Target, a DUF952 domain-containing protein: MIFHIVALTDWTAAPELPYAPASLDSEGFVHCSADRATALAITEAYYRDTPGTLLTVELDEGALTSEVRREGESGGLYPHVHGPLNRGAVVRVWEVVRTPGTPATWEPWQSGDRRAPHGSEEPGAADFS

Starting design, a 90-residue minibinder: QSSSSLRALRRELRRLERNLRITARRILKAKKFLKEMRQSEDAQSPSTQEDIRIISKLLRYFQSRYVRVRREYDRAAREVGGGSGSSSSQ

Predicted structure:
């Protein structure tokens, strides 16, 4: 399993298409983390102050249609996906919980379920099947 | 055909330039994080030490990546500019 950190608004902007972040255009790949500890460290260093709902998307690497590369000495921690993320590779979605003064954690994320009715929630659910 | 090739080269230079700016920002942010965590009240905790270890590896990765992408940028810039004036390093 590999992990990708993404804002809910970005993840759900075009739910009918494979997910294609800006890094594909500027860097040529999608940034992923090899494990939970790495994803959480990245969250603390780069995403602590990001506004809005933040997700970690858990991916079955074997189900990805784009090539995964582990480049350089740190490549074992930071797999690069050289193409869009096909949504069929998603096995679970986590909400990143960022409480001031405490380390970031993950909570299970359910499509359209944040303990509130869908009509007042984010556009589109992250988990389409 | 050479004008079509030159436009492709210029587009690649802009992509490489964006890559360098993003990588430099990531380097700076990693350095800031590491400084803050090493100075924190919780610096000795196992979780803080693990975050320091992970982000230290990421910093080295981005530094290496910056060097590599800069070489690609310099090569492409030389091809676009025809290399004029770039060899005056004596």

The binder meets the site with two helices. From helix 1, R18 and R26 form salt bridges with target D25 and E27, R26 and K29 lie against Y46, and F33 covers E44 and A45. From helix 2, I54, I55 and L58 rest on a largely nonpolar surface that includes target A41, I42 and Y78, while Y61 and R65 reach H80 and F29. All structures and binding effects described here come from computation, not from laboratory measurement.

## Candidate 1: K29R/Q39E/D51L/K57S

In the starting binder, K29 lies against target Y46, Q39 has no steady partner, D51 rests on A41, and K57 touches L77 and makes a backbone hydrogen bond with S74. The combination is predicted to boost binding and becomes the current lead.

R29 and L51 keep their predecessors' partners, E39 stays off the target, and S57 only grazes it. Leucine plausibly suits the methyl group of A41 better than a charged aspartate does, but no single substitution can take the credit.

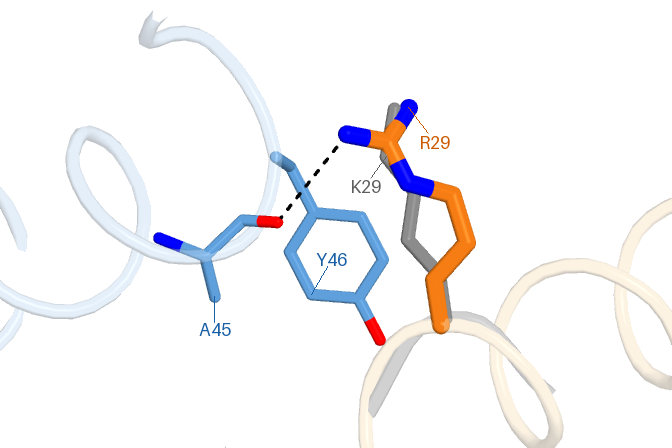
K29R near target A45 and Y46, with the old side chain in gray, the new one in orange and target residues in blue. These views use one predicted model apiece and draw its polar contacts as dashes; a bond that most other predictions lack is treated as absent in the text.

## Candidate 2: R26S/R29L/E50M/L58G

Binder R26 forms a salt bridge with target E27, a hydrogen bond with H31 and a backbone hydrogen bond with Y46. R29 also touches Y46, E50 brushes A37, and L58 sits against Y46 and Y78. This candidate is predicted to bind far worse.

No reliable pose emerges. Stripping away both the arginine's polar network and the leucine's bulk may leave each helix poorly supported.

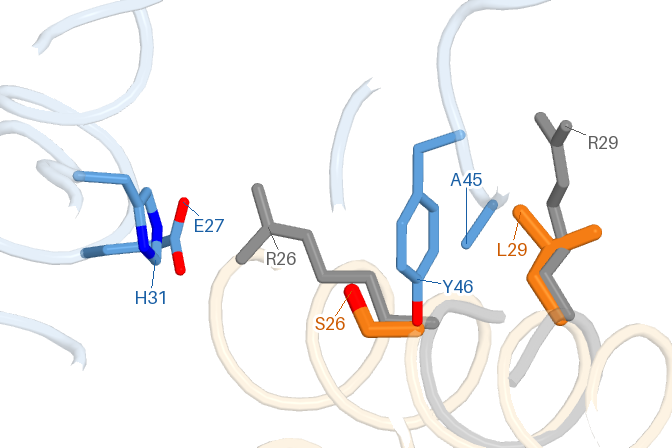
R26S and R29L, laid onto the earlier design's pose, near target E27, H31 and Y46.

## Candidate 3: G81I

Binder G81, in helix 2, makes no lasting contact with the target. Predicted binding is essentially unchanged, and the substitution is not kept.

I81 finds no partner either, so its added nonpolar surface appears to go unused.

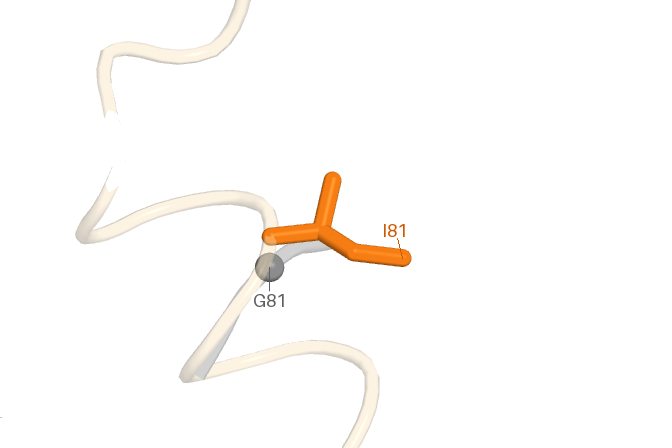
G81I, with no target residue close enough to draw.

## Candidate 4: E50Q

Binder E50 only skims target A37. Removing its charge is computed to be about neutral, and the current lead stays.

Q50 skims A37 in the same way, suggesting that charge matters little at this edge.

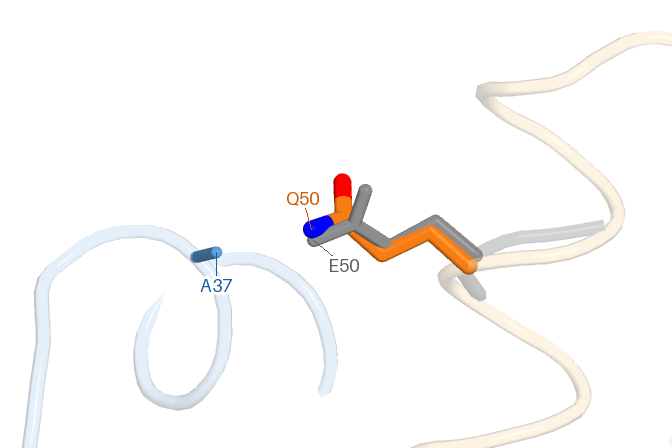
E50Q beside target A37.

## Candidate 5: R29I/A30S/F33M/R65E

Binder R29 lies on target Y46, which A30 just reaches, and F33 covers E44 and A45. R65 rests on F29 and hydrogen bonds to the backbone of E27. Together the substitutions are computed to be strongly unfavorable.

The complex cannot be modelled with confidence. Possible causes include a poorer fit along target residues 44 to 46 and a new negative charge near E27.

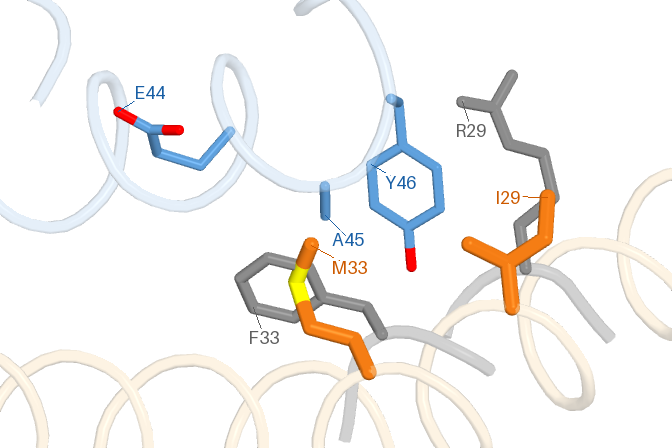
R29I and F33M near target E44, A45 and Y46.

## Candidate 6: I55W

Binder I55 nestles against target A41, I42 and A45. Tryptophan here is predicted to diminish binding sharply.

This substitution alone leaves the binder without a dependable pose. The likely reason is size: a helix lying close against two alanines has little room for an indole ring.

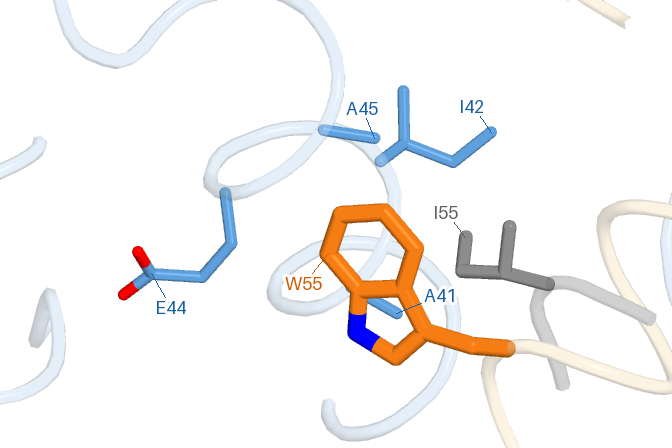
I55W near target A41, I42, E44 and A45.

## Candidate 7: R15Y/I22T/F33W/L58F

Binder R15 touches target D25 and S26, I22 grazes S26, F33 covers E44 and A45, and L58 meets Y46 and Y78. The resulting design is predicted to bind much worse.

Y15 hydrogen bonds to the backbone of target E27, and T22 leans on the same residue. W33 keeps the old partners, F58 adds I42, and binder F62 reaches H31. These contacts do not explain the loss, though the larger rings may fit awkwardly.

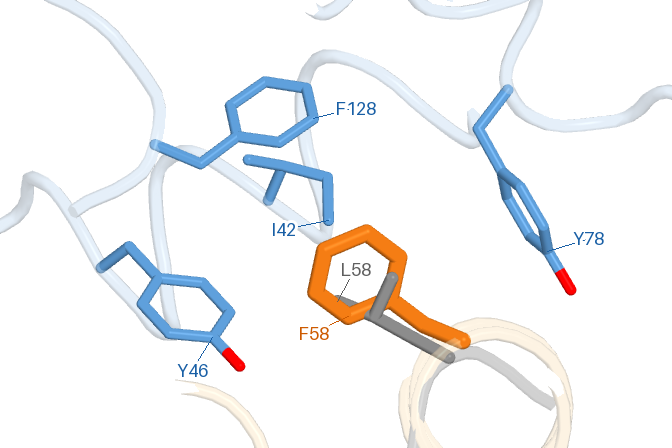
L58F near target I42, Y46, Y78 and F128.

## Candidate 8: R15D/I22F/I54L/L58E

Binder R15 and I22 sit near target S26, with R15 also on D25. I54 covers A37, T38 and A41 and makes a backbone hydrogen bond with Y78, while L58 meets Y46 and Y78. Predicted binding stays about level, so the current lead is retained.

D15 hardly reaches the target, F22 spreads over S26, E27 and D127, and L54 rests on A41 and L77, keeping the Y78 bond. E58 lies against I42 and Y78 and hydrogen bonds to H31, while binder R26 loses its own H31 bond and its packing on Y46. Gains and losses may cancel, with H31 offering the glutamate a polar partner in otherwise greasy surroundings.

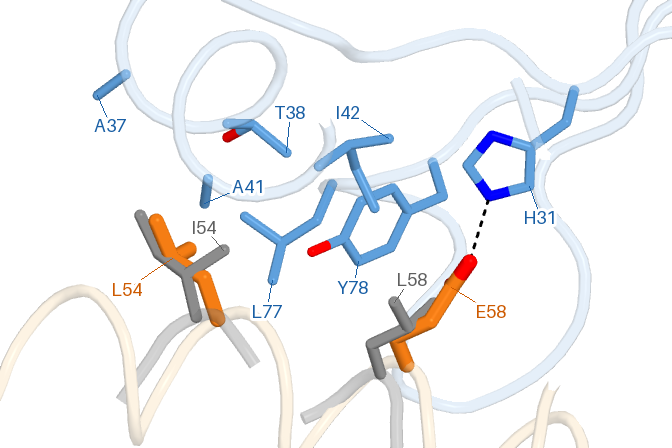
I54L and L58E near target H31, A41, I42, L77 and Y78.

## Candidate 9: F33L

The ring of binder F33 lies across target E44 and A45. Leucine in its place is computed to be unfavorable.

L33 touches the same residues, but helix 2 rearranges its contacts. Binder I54 loses T38 and its Y78 bond, and I55 loses A45, although Y61 and F62 gain partners. Phenylalanine's particular size and flat shape may help seat both helices.

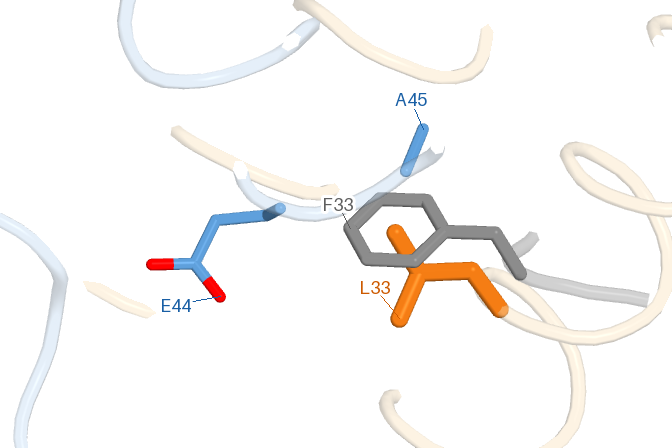
F33L beside target E44 and A45.

## Candidate 10: R15Y/R26I/Y61K/F62L

Binder R15 touches target D25 and S26, and R26 links E27, H31 and Y46. Y61 rests on H80 and hydrogen bonds to it, while F62 grazes Y46. The set is predicted to diminish binding greatly.

No trustworthy pose is found. Isoleucine cannot make the salt bridge and lysine offers H80 no ring, so either could contribute.

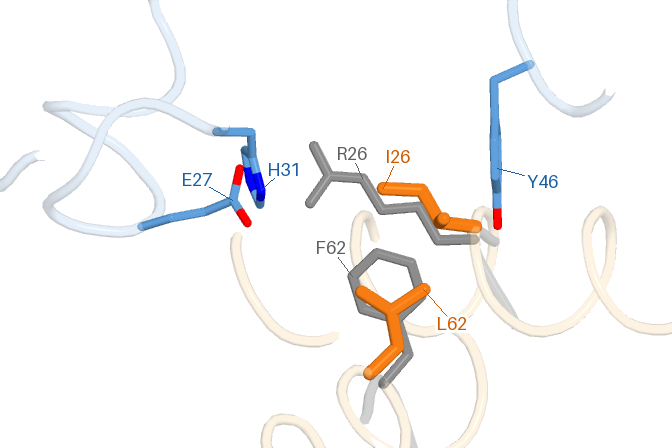
R26I and F62L, laid onto the earlier design's pose, near target E27, H31 and Y46.

## Candidate 11: L34I

Binder L34, next to F33 in helix 1, has no steady target contact. The substitution is computed to be favorable and is carried forward in the new current lead.

I34 does not engage the target either, but helix 2 changes its contacts. Binder S57 now hydrogen bonds to Y78, the backbone bond with Y78 passes from I54 to L58, Y61 gains E71, and L58 leaves Y46. The effect seems indirect, perhaps arising from how the binder's helices fit together.

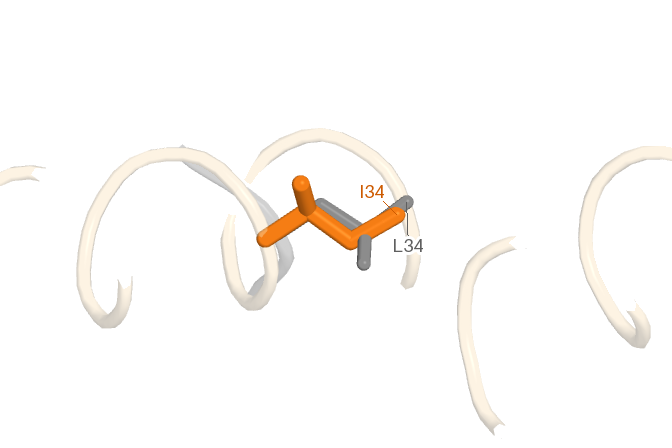
L34I, with no target residue near enough to show.

## Candidate 12: I22Q/F33I/S57I/Y61R

Binder I22 brushes target S26, F33 covers E44 and A45, and S57 hydrogen bonds to Y78. Y61 lies among E71, G72, Y78 and H80, with a hydrogen bond to H80. Compared with the current lead, this candidate is predicted to bind far worse.

Its placement on the target is uncertain. Two aromatic rings and the serine hydroxyl disappear together, and any of these losses could matter.

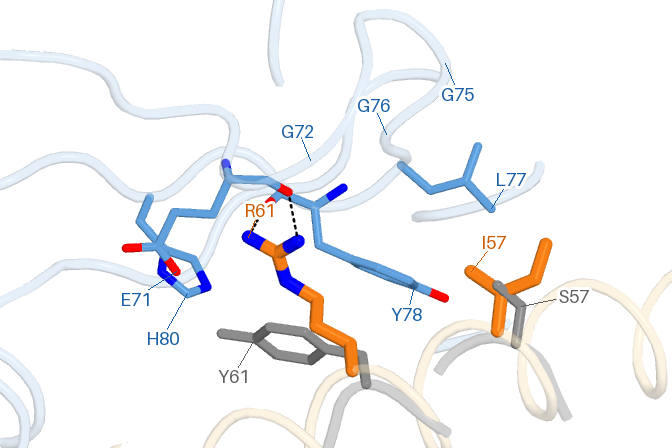
Y61R and S57I near target E71, G72, L77, Y78 and H80.

## Candidate 13: R26E/L51V/I55P/L58I

Binder R26 engages target E27, H31 and Y46. L51 rests on A41, I55 on A41 and A45, and L58 on I42 and Y78. The combination is computed to be highly unfavorable.

No convincing pose results. Glutamate would be expected to repel E27, and proline, lacking a backbone NH, may distort helix 2.

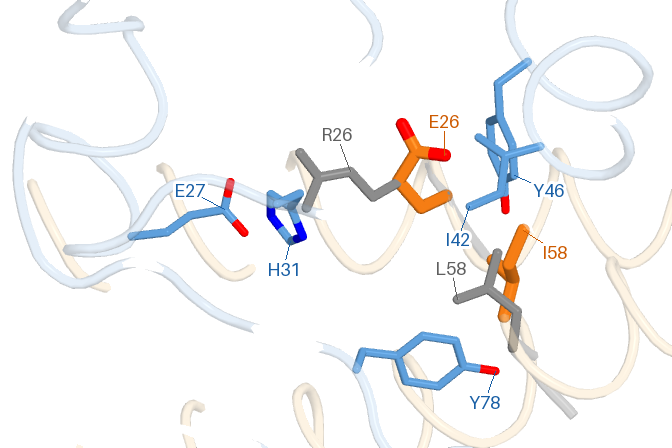
L58I and R26E, laid onto the earlier design's pose, near target E27, H31, I42, Y46 and Y78.

## Candidate 14: R26Y

Here the only residue replaced is binder R26, with its salt bridge to target E27 and its bonds to H31 and Y46. The substitution is predicted to diminish binding.

The binder shifts, and Y26 instead lies against target P18 and hydrogen bonds to E122. Binder R15 loses S26, S57 its Y78 bond, and L58 its contact with I42. Arginine's charge and reach probably help fix the binder's position.

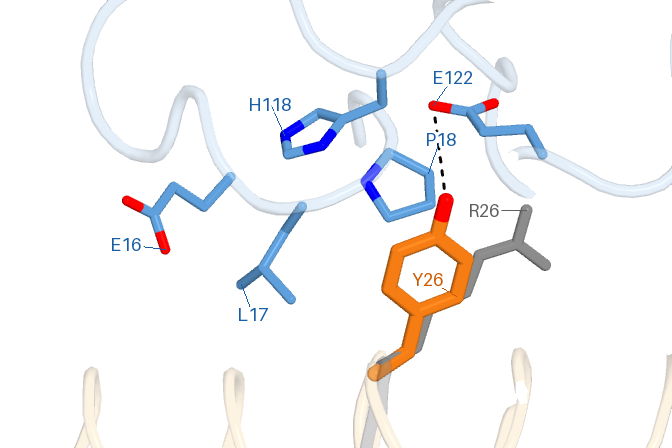
R26Y, with the old binder laid onto the new pose, near target P18, H118 and E122.

## Candidate 15: I22V/F33Y/I55V/Y61F

Binder I22 grazes target S26, F33 covers E44 and A45, I55 meets A41 and A45, and Y61 hydrogen bonds to H80 beside E71, G72 and Y78. With these conservative substitutions, the design is predicted to bind worse.

V22 loses touch with the target, Y33 keeps the old partners, and V55 retains only A45. F61 lies on F29 and H80 without a hydrogen bond, and binder S57 and L58 lose their bonds to Y78. Despite some gains elsewhere, the missing hydroxyl at 61 and shorter side chain at 55 may loosen helix 2.

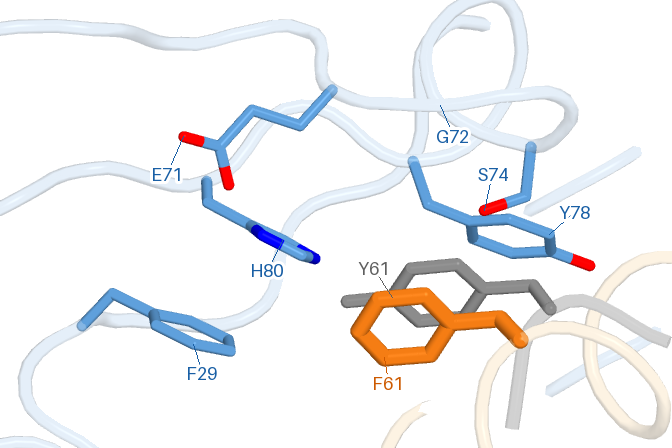
Y61F near target F29, E71, G72, Y78 and H80.

## Candidate 16: R29E/L51V/L58P/Y61N

Binder R29 lies on target Y46 and hydrogen bonds to its backbone. L51 touches A41, L58 meets I42 and Y78, and Y61 spans E71, G72, Y78 and H80. These substitutions are predicted to diminish binding severely.

E29 touches Y46 without the hydrogen bond, V51 scarcely reaches A41, and P58 keeps only Y78. N61 trades the tyrosine's partners for a hydrogen bond to S74. Thinner packing and a proline within helix 2 are plausible causes.

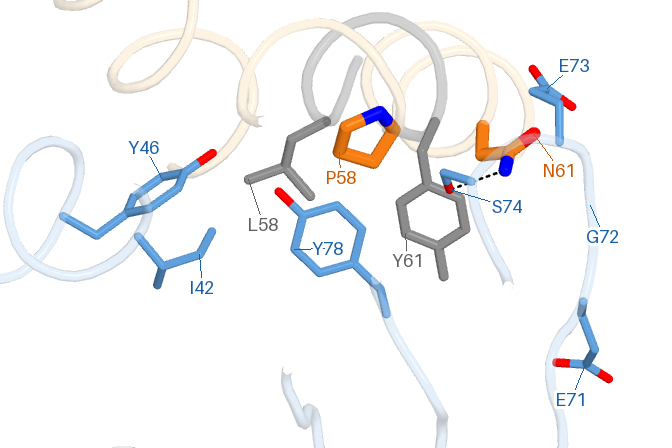
Y61N and L58P near target I42, E71, G72, S74 and Y78.

## What the target asks of a binder

The best design overall is candidate 11, which carries K29R/L34I/Q39E/D51L/K57S. It is predicted to bind better than the starting design, and its interface is modelled with confidence.

Final sequence: QSSSSLRALRRELRRLERNLRITARRILRAKKFIKEMRESEDAQSPSTQELIRIISSLLRYFQSRYVRVRREYDRAAREVGGGSGSSSSQ

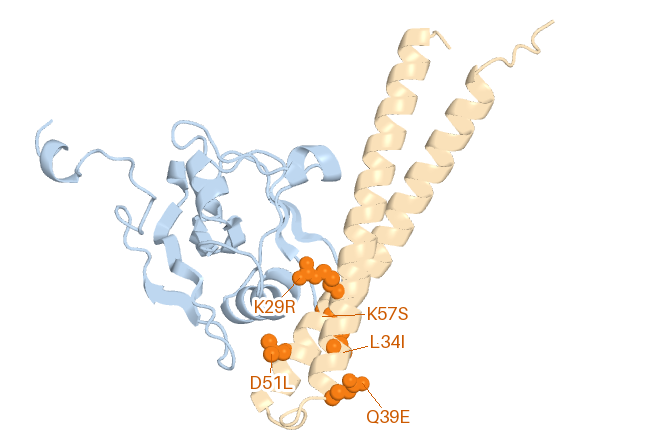
The final complex, with the target in pale blue, the binder in pale orange and side chains that differ from the start as orange spheres.

On helix 1, the predictions favor arginine at 26 to link target E27, H31 and Y46, and phenylalanine at 33 over E44 and A45. Single substitutions support both choices, as well as isoleucine at 34, away from the interface. Arginine at 29 fits against Y46, though it is never tested alone.

On helix 2, they favor medium-sized aliphatic side chains at 51, 54, 55 and 58 for the surface around target A41, I42 and Y78, although glutamate at 58 is tolerated in one combination where it reaches H31. Serine at 57 and tyrosine at 61 supply hydrogen bonds to Y78 and H80, and arginines at 15 and 65 meet S26 and F29. Most of these preferences rest on grouped substitutions and are less certain.

The predictions argue against replacing R26, shrinking F33 or crowding position 55 with tryptophan, and more tentatively against proline in helix 2 or giving up Y61. The substitutions tried alone at 50 and 81 offer no computed gain.